# Editing a nanobody against a Bacillus acetyltransferase

The target was a GNAT family N-acetyltransferase from Bacillus: MFSYDVTNELTLASLQLDDADTLLELIQENQAHLGEWLPWVHHCKSIEDVKTFIQSTQTIYNEQKGLEAGIKLNDQLIGVFRLTFNQKIGNIGYWIRQDVQGRGIVTTIVKYMTETFSSKVDDFLSRRSCSK

The starting binder was a nanobody (VHH): QVQLVESGGGLVQAGGSLRLSCGASGTIGRIQIMGWYRQASGKQRELVASITSDGTLKYADSVKGRFTISRDNAKNTVYLQMNSLKPEDTAVYYCKAEILEDGYNNIYWGQGTQVTVSS

Structure prediction before any mutation:
């Protein structure tokens, strides 16, 4: 369980099963737009699919493979941010609701993670994984 | 698995030209956007130029008319032609790609290539 206050308005927080209804609604409300750019959206149609996704985000974090977090703007879930580790390389993925695009949200999150965790990322990677 | 490899940086006199290349390798999904960013010592990383999959171009105001971004889709490669270089263009130039994979718009960065413009 984790939360990062990127700005006063913008938070990265772990997804919980209690978020499932909200996340499903977000996906469904943006499905036409997300489906145009992210075709997999058409396959995420049920609360069970969303709960399975949320559980996978918890597993990835617990297994030290990365993090997948809800993006919250003023406490409202607007998308998902993903950082995955392949050995020592962090790969970033994201999707956000169409009506908040172009506001520099993803850029702000990436800058925060880079600036806040430069030395902690090294400690994090060196201490977190016994996987190999 | 995707790797971005920049080349073409170096030392050049003011008024000169350089051409940067960035190739994407590995198992590559659908590239949505590729571009170039730069970071001068002690400054924030800034967008220089980008090109989307549908061909939409974007340039920083400071490079318009001097720099040209282009792409070779067959090679998954983006180029930055830099003409009329100024000392203010001195920076590490990073390639960025946004690639659709696994239900996400994934962000990849290259390791950077140094461009130094001397007067």
């Amino acid at each position: 369980m984790f939360s990062y206050d990127v700005t006063n308005e913008l938070t990265l927080a772990s997804l919980q099963l209690d978020d499932a209804d909200t996340l499903l609604e977000l996906i469904q409300e943006n499905q036409a737009h997300l489906g145009e750019w992210l075709p997999w959206v058409h396959h995420c149609k049920s609360i069970e699919d969303v709960k399975t996704f949320i559980q996978s985000t918890q597993t990835i974090y617990n297994e030290q493979k990365g993090l997948e977090a809800g993006i919250k703007l003023n406490d409202q879930l607007i998308g998902v941010f993903r950082l995955t580790f392949n050995q020592k390389i962090g790969n970033i993925g994201y999707w956000i609701r169409q009506d908040v695009q172009g506001r520099g949200i993803v850029t702000t999150i990436v800058k925060y993670m880079t600036e806040t965790f430069s030395s902690k990322v090294d400690d994090f990677l060196s201490r977190r994984s016994c996987s190999k | 698995q995707v790797q971005l490899v920049e080349s073409g940086g170096g030392l050049v006199q003011a008024g000169g030209s350089l051409r940067l290349s960035c190739g994407a390798s590995g198992t590559i999904g659908r590239i949505q956007i590729m571009g170039w960013y730069r970071q001068a010592s002690g400054k924030q990383r800034e967008l220089v130029a980008s090109i989307t999959s549908d061909g939409t171009l974007k340039y920083a105001d400071s490079v318009k008319g001097r720099f040209t971004i282009s792409r070779d889709n067959a090679k998954n490669t983006v180029y930055l032609q830099m003409n009329s270089l100024k000392p203010e263009d001195t920076a590490v130039y990073y390639c960025k790609a946004e690639i659709l994979e696994d239900g996400y718009n994934n962000i990849y960065w290259g390791q950077g290539t140094q461009v130094t413009v001397s007067s």

Residues are numbered sequentially along each chain, not by an antibody scheme. All structures and binding effects here came from computation, with no experimental measurement.

The site centred on target strand residues I92, G93, Y94 and W95, with E68, V80 and R82 nearby and helices supplying the aromatic W37, W40 and F53. The nanobody engaged it through its third binding loop, CDR3. Binder N105 and I107 made backbone hydrogen bonds to the strand, as in a beta sheet, while binder Y104 lay against it and E98 hydrogen-bonded to target Y94.

Each mutant was built on, and compared with, the best design so far.

## 1. Positions 57, 100 and 102

The first mutant changed L to T at position 57 in CDR2, plus L to P at position 100 and D to G at position 102 in CDR3. Binder L100 had grazed target W37, and the other two had no lasting contact.

The result was a predicted gain, and all three edits were kept. Binder P100 and S53 now rested against target W37, and framework Q44 hydrogen-bonded to target K111. Rigid proline and flexible glycine may have helped the loop turn, though no edit was tested alone.

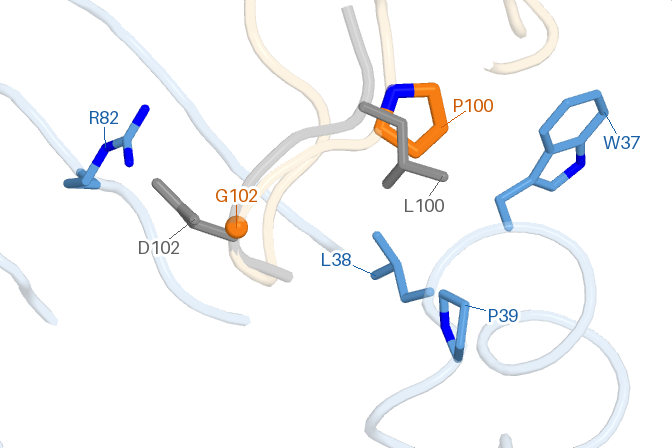
L to P at position 100 and D to G at position 102, with old side chains gray, new ones orange, and target W37, L38, P39 and R82 blue. Each close-up shows one of several predicted models, with close polar atoms joined by dashes; a bond that most other predictions lack is treated as absent in the text.

## 2. Position 104

This edit was Y to K at position 104. The tyrosine had hydrogen-bonded to target E68 and nestled among E68, V80, R82, G93, Y94 and W95.

It was predicted to diminish binding sharply and was dropped. The nanobody could not be placed reliably. Although lysine can pair with glutamate, its slender chain probably could not replace the ring.

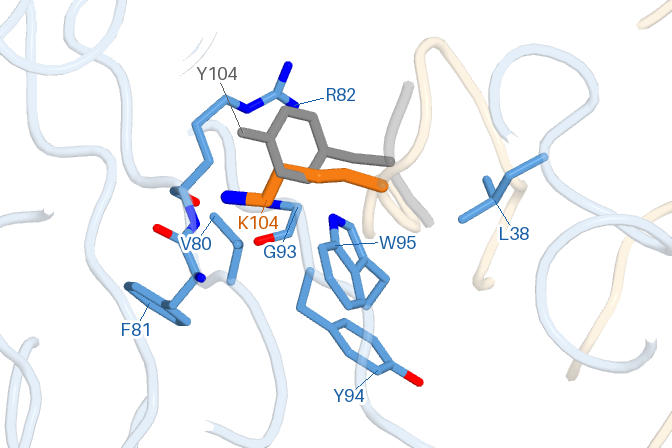
Y to K at position 104, overlaid on the earlier pose, with target V80, R82, Y94 and W95.

## 3. Positions 104 and 107

Y to R at position 104 came with I to E at position 107. Besides the tyrosine's contacts, this involved an isoleucine that touched target Y94 and paired its backbone with target I92.

The mutant was expected to be a far weaker binder and was discarded. No dependable binding geometry emerged, perhaps because both edits put charge where uncharged side chains had packed.

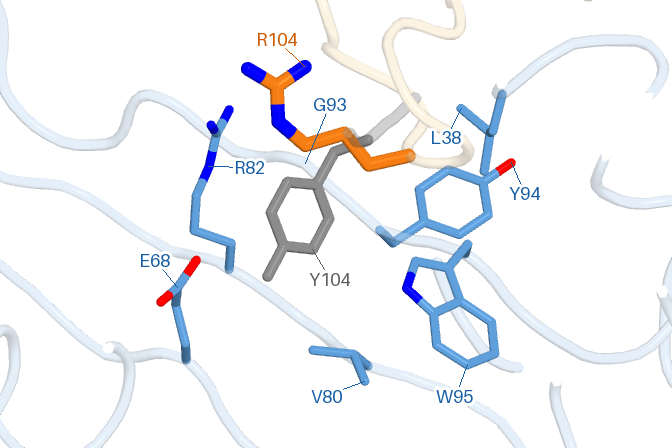
Y to R at position 104, overlaid on the earlier pose, with target E68, V80, R82 and Y94.

## 4. Positions 32 and 100

Next came Q to K at position 32 in CDR1 and P to L at position 100. Both old residues had leaned on target W37.

A predicted loss followed, so neither was adopted. The nanobody shifted: its L100 touched target W37, but K32 and S53 did not. Binder E98 and Y104 lost packing with target Y94 and E68, respectively, although binder N105 gained a bond to the Y94 backbone. Removing proline may have loosened the loop.

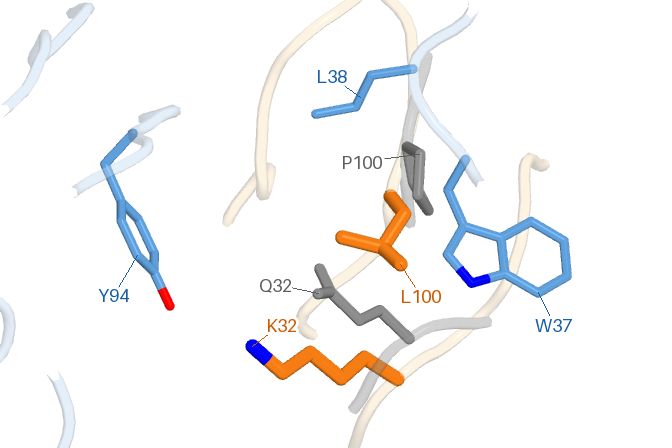
P to L at position 100 and Q to K at position 32, with target W37, L38 and Y94.

## 5. Positions 104 and 105

This mutant combined Y to K at position 104 with N to L at position 105. The tyrosine had bonded to target E68, while the asparagine had touched target Y94 and paired with its backbone.

The combination was predicted to be severely damaging and was set aside. Its placement was uncertain. Lysine alone had already caused a large predicted loss, so little could be learned about leucine.

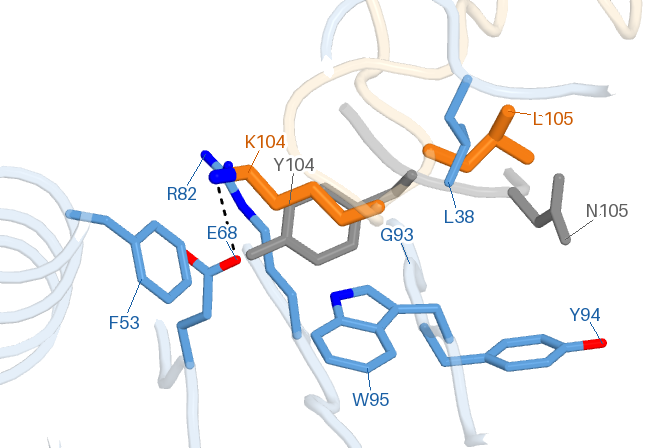
Y to K at position 104 and N to L at position 105, with target E68, R82, Y94 and W95.

## 6. Positions 103 and 107

The edits were G to Y at position 103 and I to K at position 107. The glycine backbone had bonded to target W40, and the isoleucine had lain along target I92 and Y94.

A large predicted loss ruled the pair out. With no trustworthy arrangement to inspect, either crowding by tyrosine or the loss of isoleucine's nonpolar packing could have been responsible.

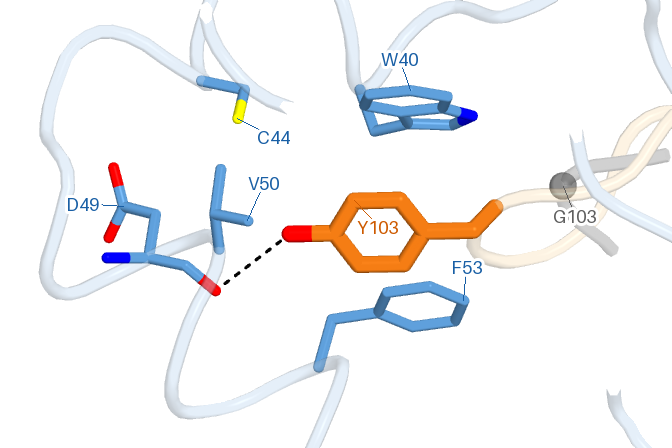
G to Y at position 103, with target W40, V50 and F53.

## 7. Positions 30 and 100

R to S at position 30 in CDR1 accompanied P to L at position 100. Both outgoing residues had contacted target W37.

This was predicted to diminish binding and was not retained. The replacements still reached W37, but binder S53 no longer did. Binder E98 stopped packing against target Y94, and binder G103 lost its bond to target W40. Proline may therefore have mattered for positioning its neighbours.

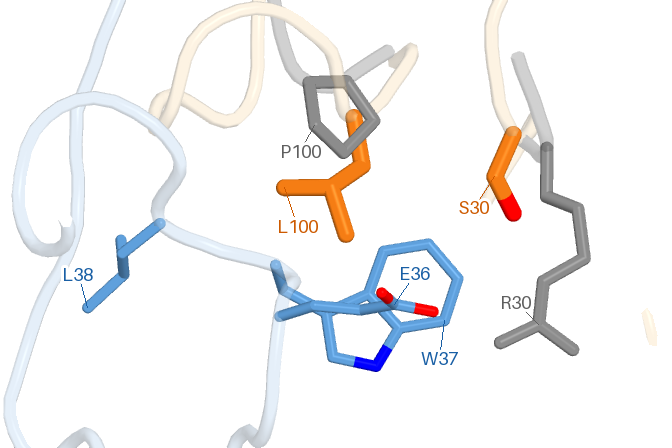
P to L at position 100 and R to S at position 30, with target E36, W37 and L38.

## 8. Position 104

A single edit, Y to H at position 104, replaced the ring lying between target E68, V80 and the strand.

The mutant was expected to be a much weaker binder, so tyrosine stayed. Histidine kept the hydrogen bond to target E68 and touched R82, G93 and Y94, but lost packing against E68, V80 and W95. The bond apparently was not enough without a ring large enough to fill the space.

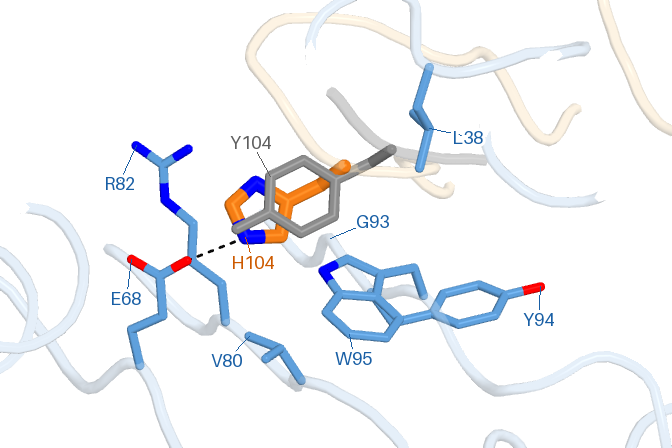
Y to H at position 104, with target E68, V80, R82, Y94 and W95.

## 9. Positions 32 and 103

Here Q to K at position 32 joined G to M at position 103. The glutamine had touched target W37, and the glycine had offered a backbone bond to target W40.

Together they were predicted to boost binding, and both were carried forward. Those contacts survived, M103 added packing against target W40 and F53, and binder N105 gained a bond to the target Y94 backbone. Flexible, nonpolar methionine suits aromatic surfaces and plausibly helped, though its share was not isolated.

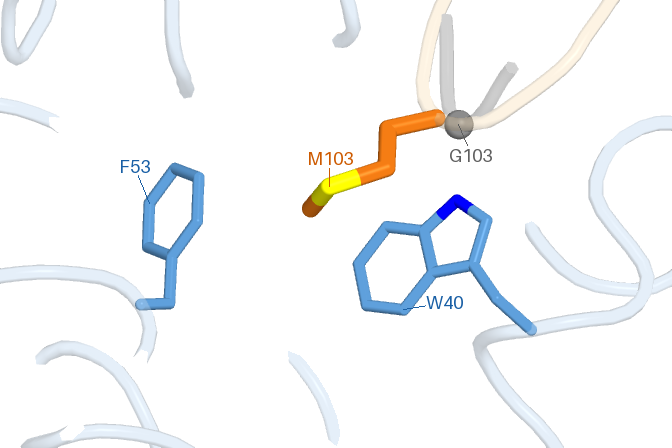
G to M at position 103, with target W40 and F53.

## 10. Positions 103 and 104

M to W at position 103 was paired with Y to M at position 104. The old methionine had covered target W40 and F53, while the tyrosine had reached target E68 and W95.

The predicted loss was large, and the pair was rejected. W103 preserved its predecessor's contacts. M104 touched target F53, V80, R82, G93 and Y94 but lost E68 and W95, suggesting that nonpolar bulk could not stand in for tyrosine.

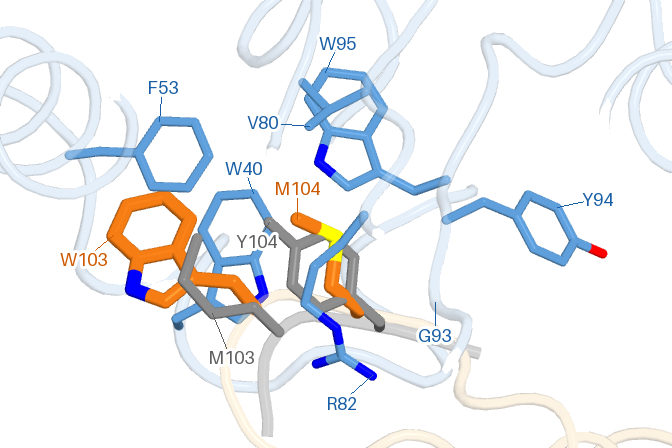
Y to M at position 104 and M to W at position 103, with target W40, F53, V80 and Y94.

## 11. Positions 32 and 102

This mutant introduced K to Y at position 32 and G to Y at position 102. The lysine had rested on target W37, and the glycine had only skimmed target L38 and W40.

It was expected to be a weaker binder and went no further. Y32 met target W37 and Y102 met target W40, but the nanobody moved. Binder Y108 gained target I89, binder Y104 lost target W95, and binder N105 rearranged its bonding to target Y94. The added bulk may have displaced more valuable contacts.

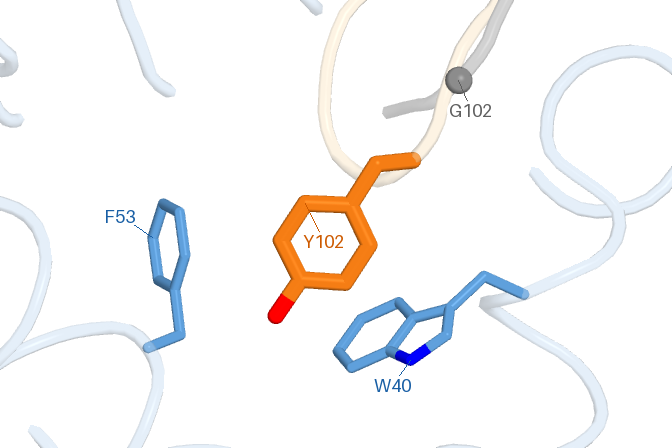
G to Y at position 102, with target W40 and F53.

## 12. Positions 104 and 108

Y to F at position 104 removed the hydroxyl available to target E68, while Y to N at position 108 replaced a residue that had brushed target N91.

These edits were predicted to be highly damaging and were abandoned. F104 packed against target F53, E68, V80, F81, R82 and G93, losing the E68 bond and contact with Y94 and W95. Binder M103 and N105 also lost hydrogen bonds, despite a new salt bridge from binder E101 to target R82. The hydroxyl may have oriented the ring, although the second edit could have contributed.

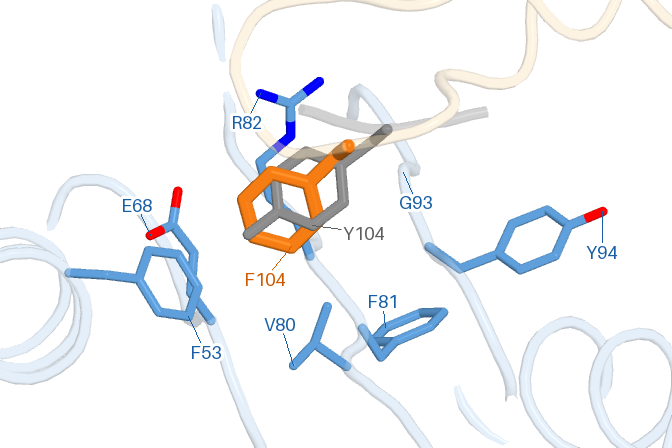
Y to F at position 104, with target F53, E68, V80, F81 and R82.

## 13. Positions 30 and 100

R to I at position 30 and P to L at position 100 altered two residues adjoining target W37.

Binding was predicted to diminish greatly, and neither was kept. I30 stayed on W37, while L100 moved to target L38. The backbone bond to target W40 passed from binder M103 to G102, and binder K32 and Y104 lost packing with target W37 and E68, respectively. This again suggested a loop that settled differently without proline.

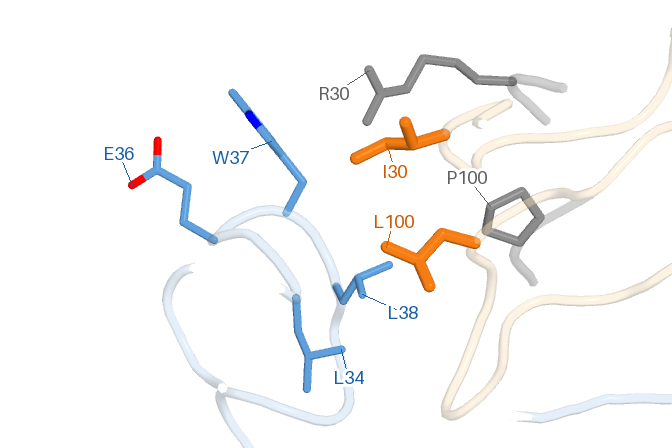
P to L at position 100 and R to I at position 30, with target L34, E36, W37 and L38.

## 14. Position 33

I to S at position 33 changed a CDR1 residue with no persistent target contact.

The edit was predicted to be tolerated, with essentially no change, and isoleucine remained. Serine also stayed clear of the target, which probably explained the indifference.

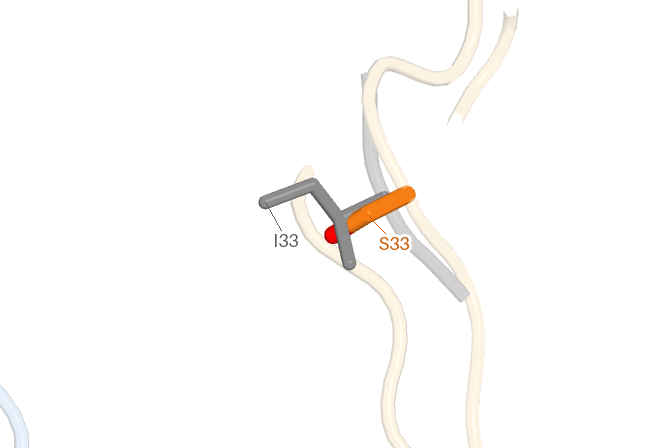
I to S at position 33, with no target residue near enough to draw.

## 15. Position 105

The edit was N to V at position 105. The asparagine had lain against target Y94, pairing backbone to backbone and making a further hydrogen bond to its main chain.

Valine was predicted to be advantageous and entered the best design so far. It kept the pairing and packing but lost the extra bond, so contacts alone did not explain the gain. Beta-branched valine favors an extended backbone and may have steadied the strand.

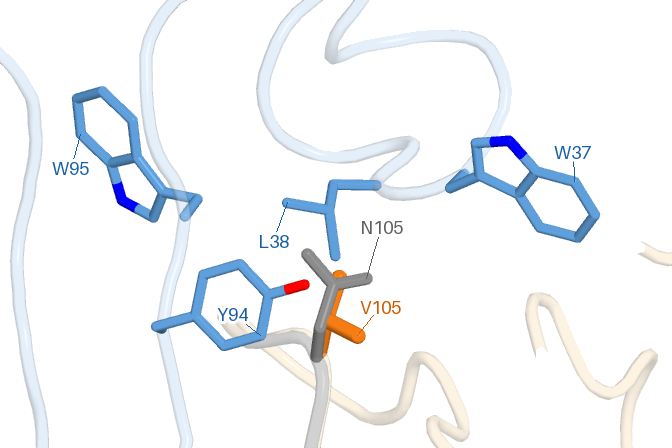
N to V at position 105, with target W37, L38, Y94 and W95.

## 16. Positions 30, 104 and 105

This mutant carried R to L at position 30, Y to F at position 104 and V to D at position 105. The old residues' partners had included target W37, E68 and Y94, respectively.

A steep predicted loss left the best design so far unchanged. No credible bound arrangement was found. The missing hydroxyl and aspartate's charge and poor fit to strands were possible causes, but the edits could not be separated.

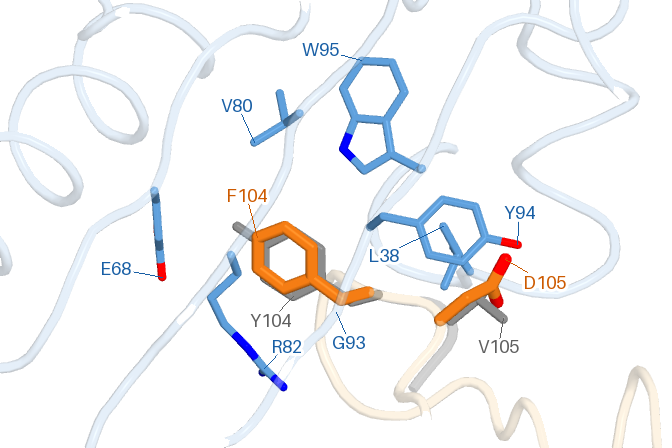
Y to F at position 104 and V to D at position 105, with target E68, R82, Y94 and W95.

## What the target wants from a binder

Mutant 15 was the best overall: QVQLVESGGGLVQAGGSLRLSCGASGTIGRIKIMGWYRQASGKQRELVASITSDGTTKYADSVKGRFTISRDNAKNTVYLQMNSLKPEDTAVYYCKAEIPEGMYVNIYWGQGTQVTVSS

It carried K32, T57, P100, G102, M103 and V105, had a confidently modelled interface, and was expected to be a far stronger binder than the start.

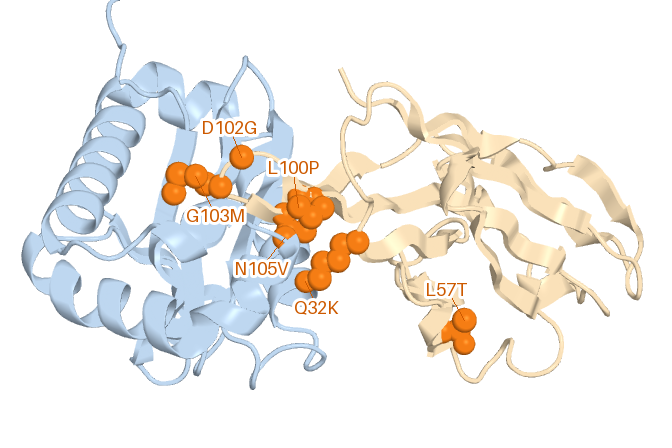
The final complex, with the target pale blue, the binder pale orange and side chains that differ from the start as orange spheres.

Above all, the predictions favored tyrosine at binder position 104, with its ring against the target strand and a hydrogen bond to target E68. Every mutant replacing it suffered a large predicted loss. Beside it they favored nonpolar, strand-forming V105 and I107, whose backbones paired with target Y94 and I92. Charged replacements there appeared only in disfavored mutants, always alongside other edits.

On the helical side, the favored design put binder M103 against target W40 and F53, kept a small G102, and gathered binder R30, K32 and P100 around target W37. Hydrogen bonds from binder Q44, E98 and N106 to target K111, Y94 and R82, respectively, completed the interface. The predictions argued against combinations that restored leucine at binder position 100 or put tyrosines at 32 and 102, and preferred added packing that left the contacts of Y104 and the strand pairing intact.